# Nanobody variants against the bacterial regulator BolA

The target is the bacterial DNA-binding transcriptional regulator BolA.

Target sequence: MSTTAELPTTAALEAVLREKLAPTELEVIDESAAHAGHSGANAAGYGTHFRVRIASPMFDGNPRVARHRLVYDALQVFIAQGLHAIAIEVL

Starting nanobody, numbered sequentially along the chain: EVQLVESGGGVVQPGGSLRLSCAASGFLVIDNYMSWVRQAPGKGPEWVSSIVGSRGFLLYADSVKGRFTISRDNSKNTLYLQMNSLRPEDTALYYCAKEIKIPGGIDFYSSQGTLVTVSS

Here is the predicted structure of the unmutated complex.
Amino acid sequence: MSTTAELPTTAALEAVLREKLAPTELEVIDESAAHAGHSGANAAGYGTHFRVRIASPMFDGNPRVARHRLVYDALQVFIAQGLHAIAIEVL
Amino acid sequence: EVQLVESGGGVVQPGGSLRLSCAASGFLVIDNYMSWVRQAPGKGPEWVSSIVGSRGFLLYADSVKGRFTISRDNSKNTLYLQMNSLRPEDTALYYCAKEIKIPGGIDFYSSQGTLVTVSS
């Protein structure tokens, strides 16, 4: 399923992460307003900086250095939409 | 020939700052998935931060978010990690890594590492 070309939202990121990583725990927090300013080009004040707190069975057996790659792969579509930075907390 | 040469480690007090550098040759940092990884004494490797692709997408481990900043200077083909508000638990061997493709998946080419010690 293609995603929209619109600005990334918490709901859109959650939907993709649930589809691709089947998490047992998931929280996505839009932190763009708290980090608004100079790093992003997005004037809307949302959709650029997110925190992802996640537990997924897909992380079992994977090296700790590969877990961030799985999250990155899942969210690649949003980079073209203005997603600039994520913080990842593996629960 | 791919090479990664890191520098900037040392001993600092808690609350201090260090800037690590990783000079790359044989490939362009801008075209790659580049990471900093650390390994504390007696522990397994822990991913710290990545900068990816021409757009410079940023990823951080939650434990370092807000304290560490990954960046690159494409004219020097060099990756950086600015570490502020350092804590004793940040003590580790820090190395940079480049993603490489191999048959059956992905591996990483890593530098040898530079030691960061944070102690009071």

All structures and outcomes here are computed predictions, and none has been confirmed by experiment.

## Y33H + E99D

In the starting nanobody, Y33 hydrogen-bonds to target H68 and rests against H68, R69 and Y72 on a BolA helix, while binder E99 forms a salt bridge with target R69. Next to this first working design, the Y33H + E99D candidate is predicted to bind about equally well, and it is not adopted.

Binder H33 contacts only target R69, to which it hydrogen-bonds, and D99 preserves the salt bridge. The new hydrogen bond may offset the lost tyrosine contacts.

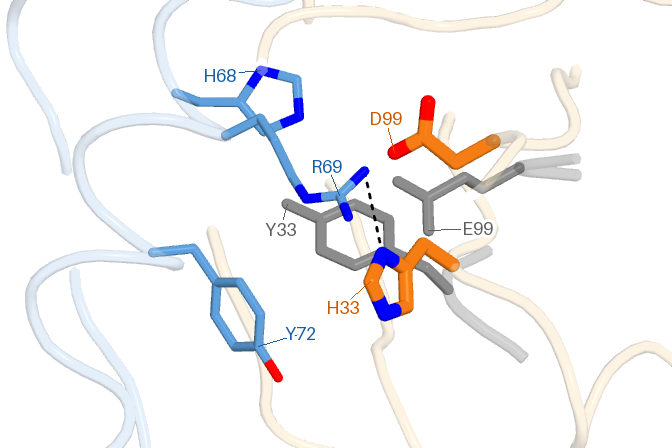
Y33H + E99D, with old side chains in gray, new ones in orange and target H68, R69 and Y72 in blue. In every panel, a dashed line is a polar contact in that particular model; some don't hold up in repeat predictions, and the text doesn't count them.

## Y33K + G56N

This candidate replaces the helix-facing Y33 together with binder G56, which grazes target H84. The predicted effect is impaired binding, so the working design stands.

Neither new residue can be placed reliably. A flexible, positive lysine probably substitutes poorly for a ring beside target R69, although G56N may contribute.

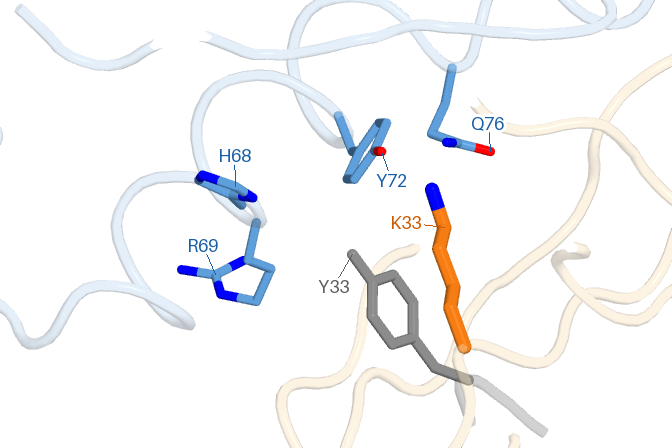
Y33K with target H68, R69, Y72 and Q76.

## Y33D

Y33D alone puts a short, acidic side chain where the tyrosine meets target H68, R69 and Y72. The model returns weaker binding, and the mutation is dropped.

The new contacts are uncertain. Aspartate could in principle pair with target R69, but charge apparently does not make up for the missing ring.

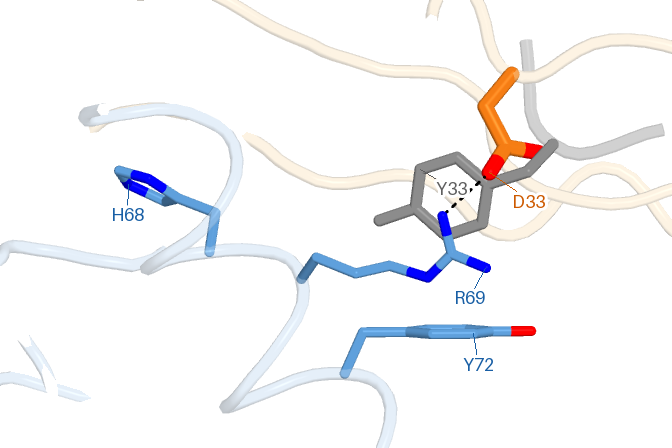
Y33D with target H68, R69 and Y72.

## R55Y + I106D

Binder R55 makes marginal contact with target I79 and A80, as binder I106 does with target R69. The net prediction for R55Y + I106D is poorer binding, and neither mutation is kept.

No dependable bound arrangement emerges, so the contacts cannot show which mutation is responsible.

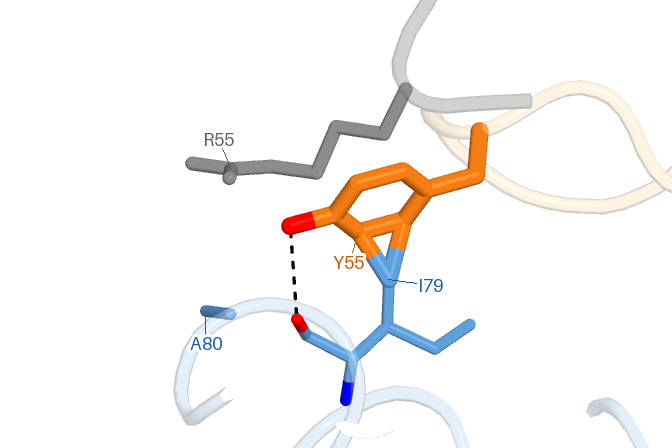
R55Y with target I79 and A80.

## I106L + F108Y

Here binder I106, at the edge of target R69, changes along with F108, which brushes target V65. The model suggests that I106L + F108Y greatly enhances recognition of BolA, and this candidate becomes the working design.

Binder L106 now sits against target R69, while Y108 only skims target A66. Elsewhere, binder R55 settles onto target I79, and W47 loses its hydrogen bond to target H68. Leucine's different branching may fit the arginine's aliphatic stem better, but the gain cannot be assigned to either mutation alone.

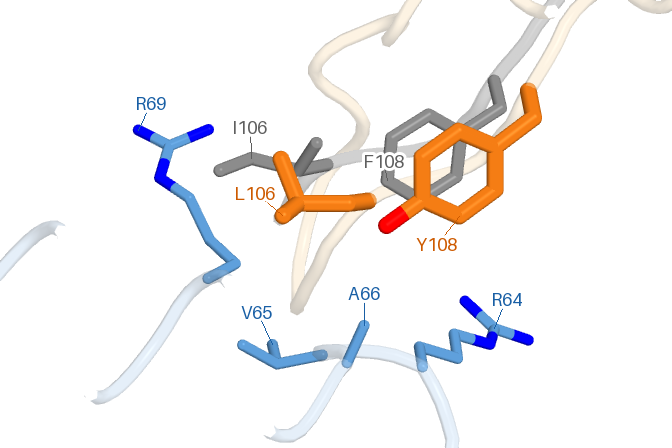
I106L + F108Y with target R64, V65, A66 and R69.

## E99Y + G104E

Binder E99 supplies the salt bridge to target R69, and G104 makes a backbone hydrogen bond with target N62. The nanobody bearing E99Y + G104E is expected to hold BolA far less well than the working design and is set aside.

Its position on the target is unresolved. Tyrosine cannot form the salt bridge, and glutamate may distort a loop that relies on glycine's flexibility; either could explain the loss.

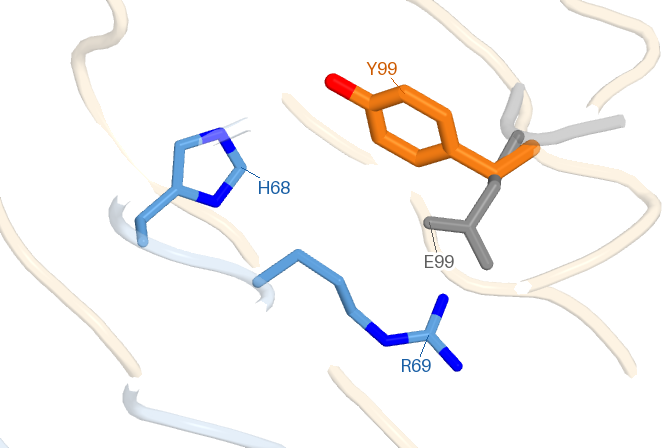
E99Y laid onto the earlier design's pose, with target H68 and R69.

## Y33E + L106V

Binder Y33 and L106 both lie against target R69, with the tyrosine also covering target H68 and Y72. Compared with the working design, Y33E + L106V is predicted to bind much worse and is not retained.

The model gives no trustworthy contacts. Removing the ring and shortening the leucine plausibly strips away much of the packing around target R69.

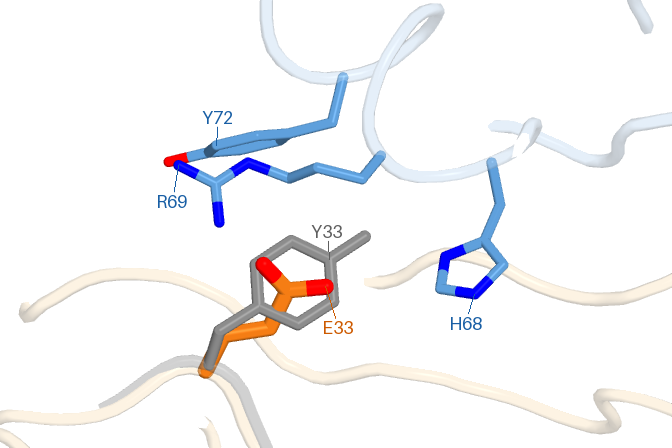
Y33E laid onto the earlier design's pose, with target H68, R69 and Y72.

## L58V + Y108W

Binder L58 pairs its backbone with those of target H84 and I86 and leans on target H84 and A85. Binder Y108 lightly contacts target A66. For L58V + Y108W, the computed result is an impairment, leaving the working design unchanged.

Binder V58 keeps the backbone bonds but loses the packing against target H84, and W108 only grazes target A66 and H68. Binder W47 gains contact with target V65, while R55 loosens from target I79. Valine's shorter reach may be the cost, though Y108W could share in it.

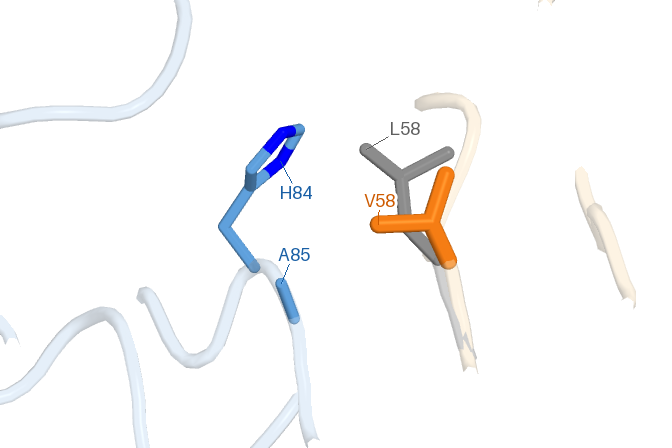
L58V with target H84 and A85.

## Y33F

Y33F removes only the hydroxyl from the tyrosine that hydrogen-bonds to target H68 and lies along the helix. The model reports severely impaired binding, so tyrosine stays.

The phenylalanine has no reliable placement. A ring alone appears insufficient: taken with the histidine tolerated alongside E99D, the result suggests that this position needs a ring able to hydrogen-bond.

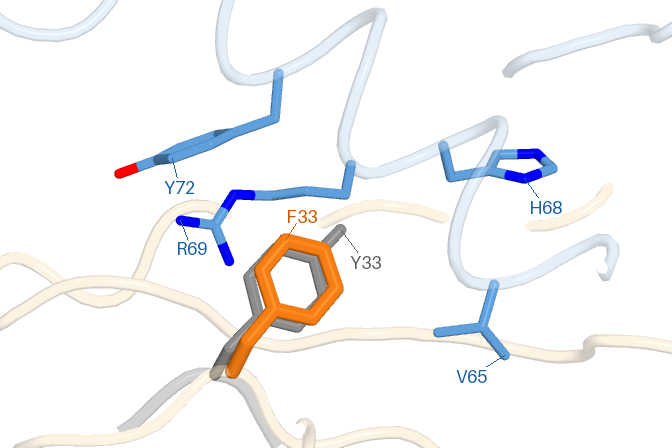
Y33F with target V65, H68, R69 and Y72.

## L59Y

L59Y enlarges a binder leucine that nestles against target Y72 and I86. The prediction is much poorer binding, and the candidate is discarded.

The complex is too uncertain to define new contacts. Tyrosine may be too bulky here and could disturb the backbone pairing made by its binder neighbors, L58 and Y60.

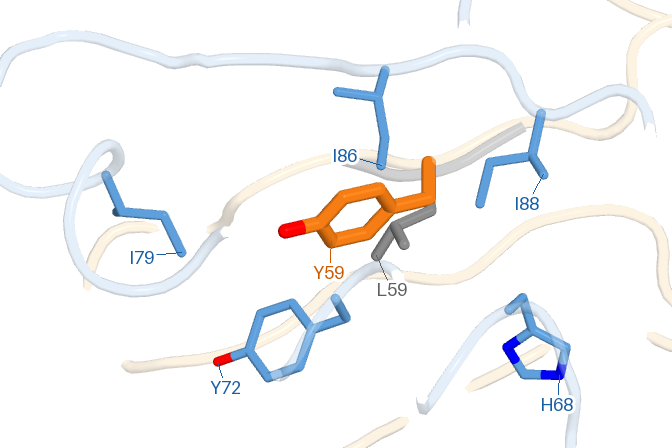
L59Y laid onto the earlier design's pose, with target H68, Y72, I79, I86 and I88.

## G105S

G105S adds a small polar side chain to a binder glycine that scarcely reaches target V65. The model suggests that this strongly hinders recognition, and glycine is retained.

S105 makes no consistent contact with BolA, so direct contacts do not explain so large a loss. The loop may need a conformation or close approach that only glycine allows.

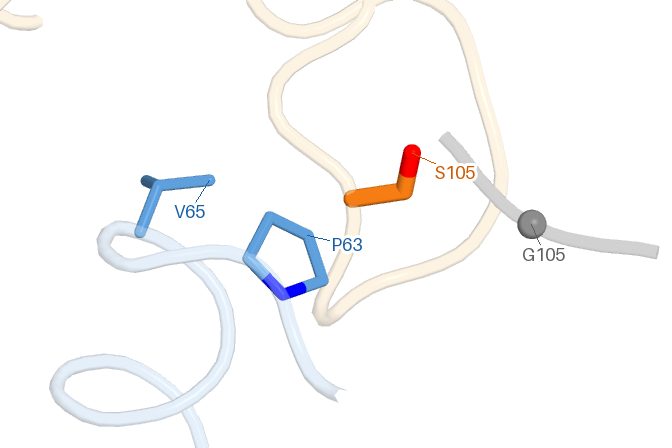
G105S with the old binder laid onto the new pose, beside target P63 and V65.

## R55I + L58A

Binder R55 rests on target I79 and A80, while L58 covers target H84 and A85 alongside its backbone bonds. With R55I + L58A, the nanobody is expected to attach far more weakly than the working design, which remains in place.

No well-defined binding mode results. Alanine can still form backbone bonds, so lost side-chain packing is a plausible cause, but an effect of R55I cannot be excluded.

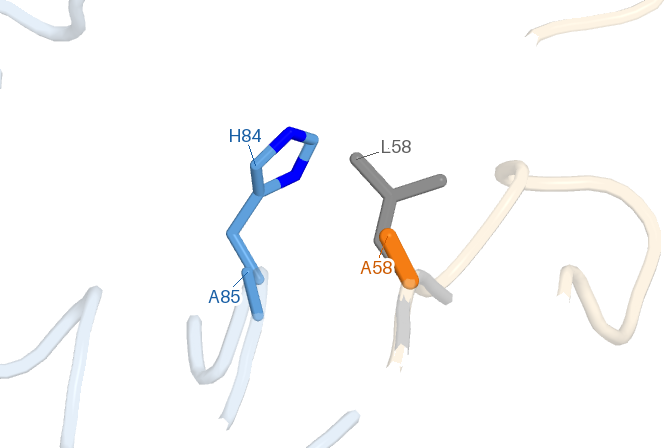
L58A with target H84 and A85.

## L58K

L58K exchanges the leucine lying on target H84 and A85 for a long, charged residue. Relative to the working design, this candidate is predicted to bind worse and is not carried forward.

Binder K58 maintains the backbone bonds to target H84 and I86 but loses the packing. Binder W47 regains its hydrogen bond to target H68, Y108 closes onto target A66, and R55 slips from target I79. The leucine side chain thus seems to contribute beyond the backbone pairing.

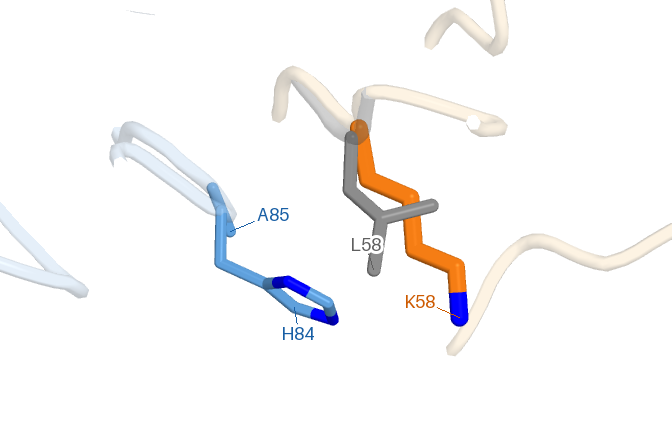
L58K with target H84 and A85.

## L58P

L58P places proline where the binder backbone hydrogen-bonds to target H84 and I86. The modelled effect is a large impairment, and leucine stays.

The model cannot settle on a bound geometry. Proline lacks an amide hydrogen and restricts the backbone, so it probably breaks the pairing.

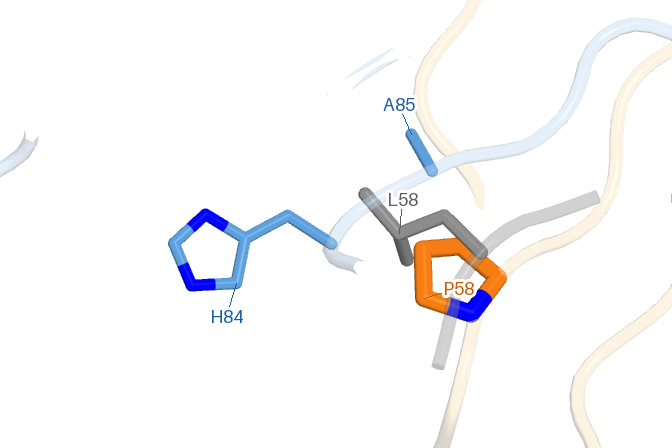
L58P with target H84 and A85.

## Y33N + R55V

This candidate shortens both binder Y33, which contacts target H68, R69 and Y72, and binder R55, which contacts target I79 and A80. The model returns greatly weakened binding for Y33N + R55V, and both mutations are dropped.

Their contacts remain undefined. Asparagine is polar but has no ring, which fits the other losses at position 33, although valine may add to the effect.

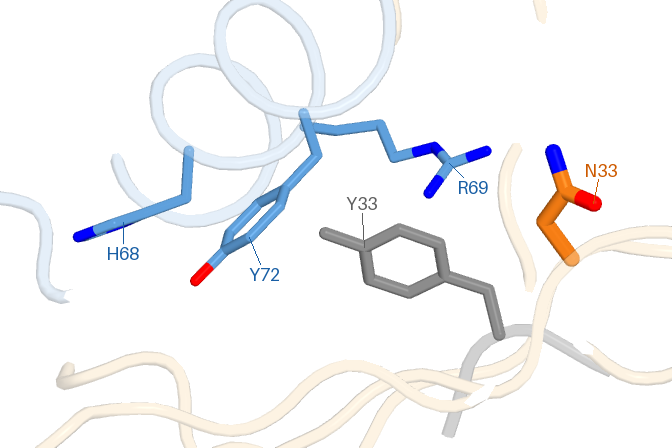
Y33N with target H68, R69 and Y72.

## R55W

R55W substitutes a large aromatic side chain for the arginine resting on target I79 and A80. The prediction is improved binding, and this candidate becomes the working design.

Binder W55 lies against the same residues. Its broad, uncharged ring probably suits this nonpolar patch better than arginine does. Tyrosine, isoleucine and valine appear here only with other mutations, so their individual effects are unknown.

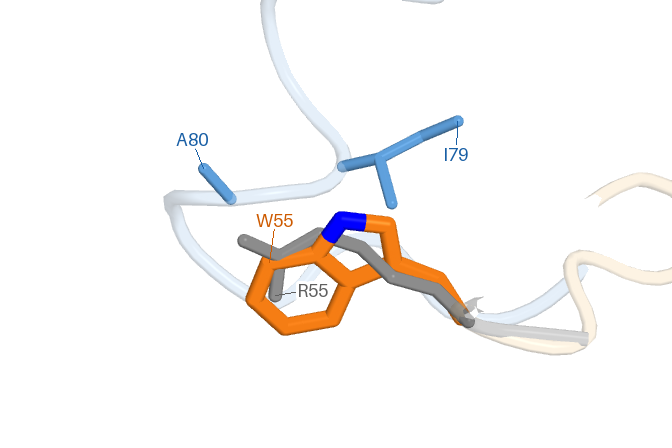
R55W with target I79 and A80.

## I106L + F108Y + R55W

The best design overall carries I106L + F108Y + R55W. It is predicted to bind far better than the starting nanobody, with moderate confidence in the modelled interface.

Final sequence: EVQLVESGGGVVQPGGSLRLSCAASGFLVIDNYMSWVRQAPGKGPEWVSSIVGSWGFLLYADSVKGRFTISRDNSKNTLYLQMNSLRPEDTALYYCAKEIKIPGGLDYYSSQGTLVTVSS

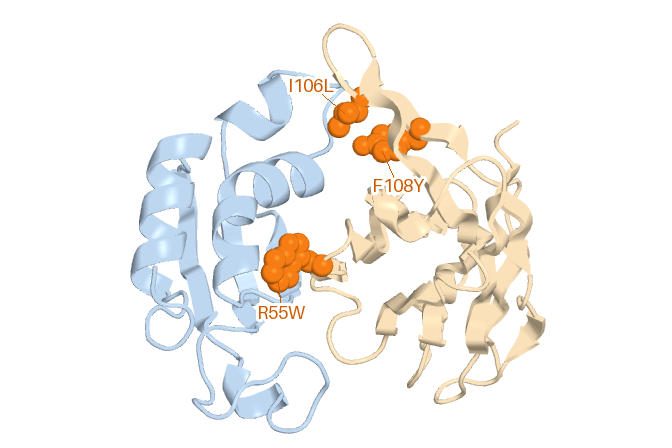
The whole final complex, with BolA in pale blue, the nanobody in pale orange and the side chains that differ from the start as orange spheres.

## What BolA wants from a binder

The predictions favor a binder that pairs its backbone, through L58, Y60 and D62, with target H84, I86 and I88. Hydrophobic side chains surround this pairing: binder F57 spans target Y72, I79 and L83 through I86, and leucine is the best residue tried at 58 and 59. Tryptophan is preferred to arginine at binder position 55, over target I79 and A80.

Along the target helix bearing H68, R69 and Y72, the favored arrangement has a hydrogen-bonding ring at binder position 33, an acid at 99 and leucine at 106, the last adopted together with Y108. Binder D62 and K65 add salt bridges to target R51 and E31, respectively, though neither position is varied. The binder loop from P103 to L106 makes backbone hydrogen bonds to target N62 and R64.

The predictions argue against phenylalanine or ringless residues at binder position 33, proline, lysine or smaller side chains at 58, and tyrosine at 59. They also favor leaving glycine at 105 and, less certainly, at 104.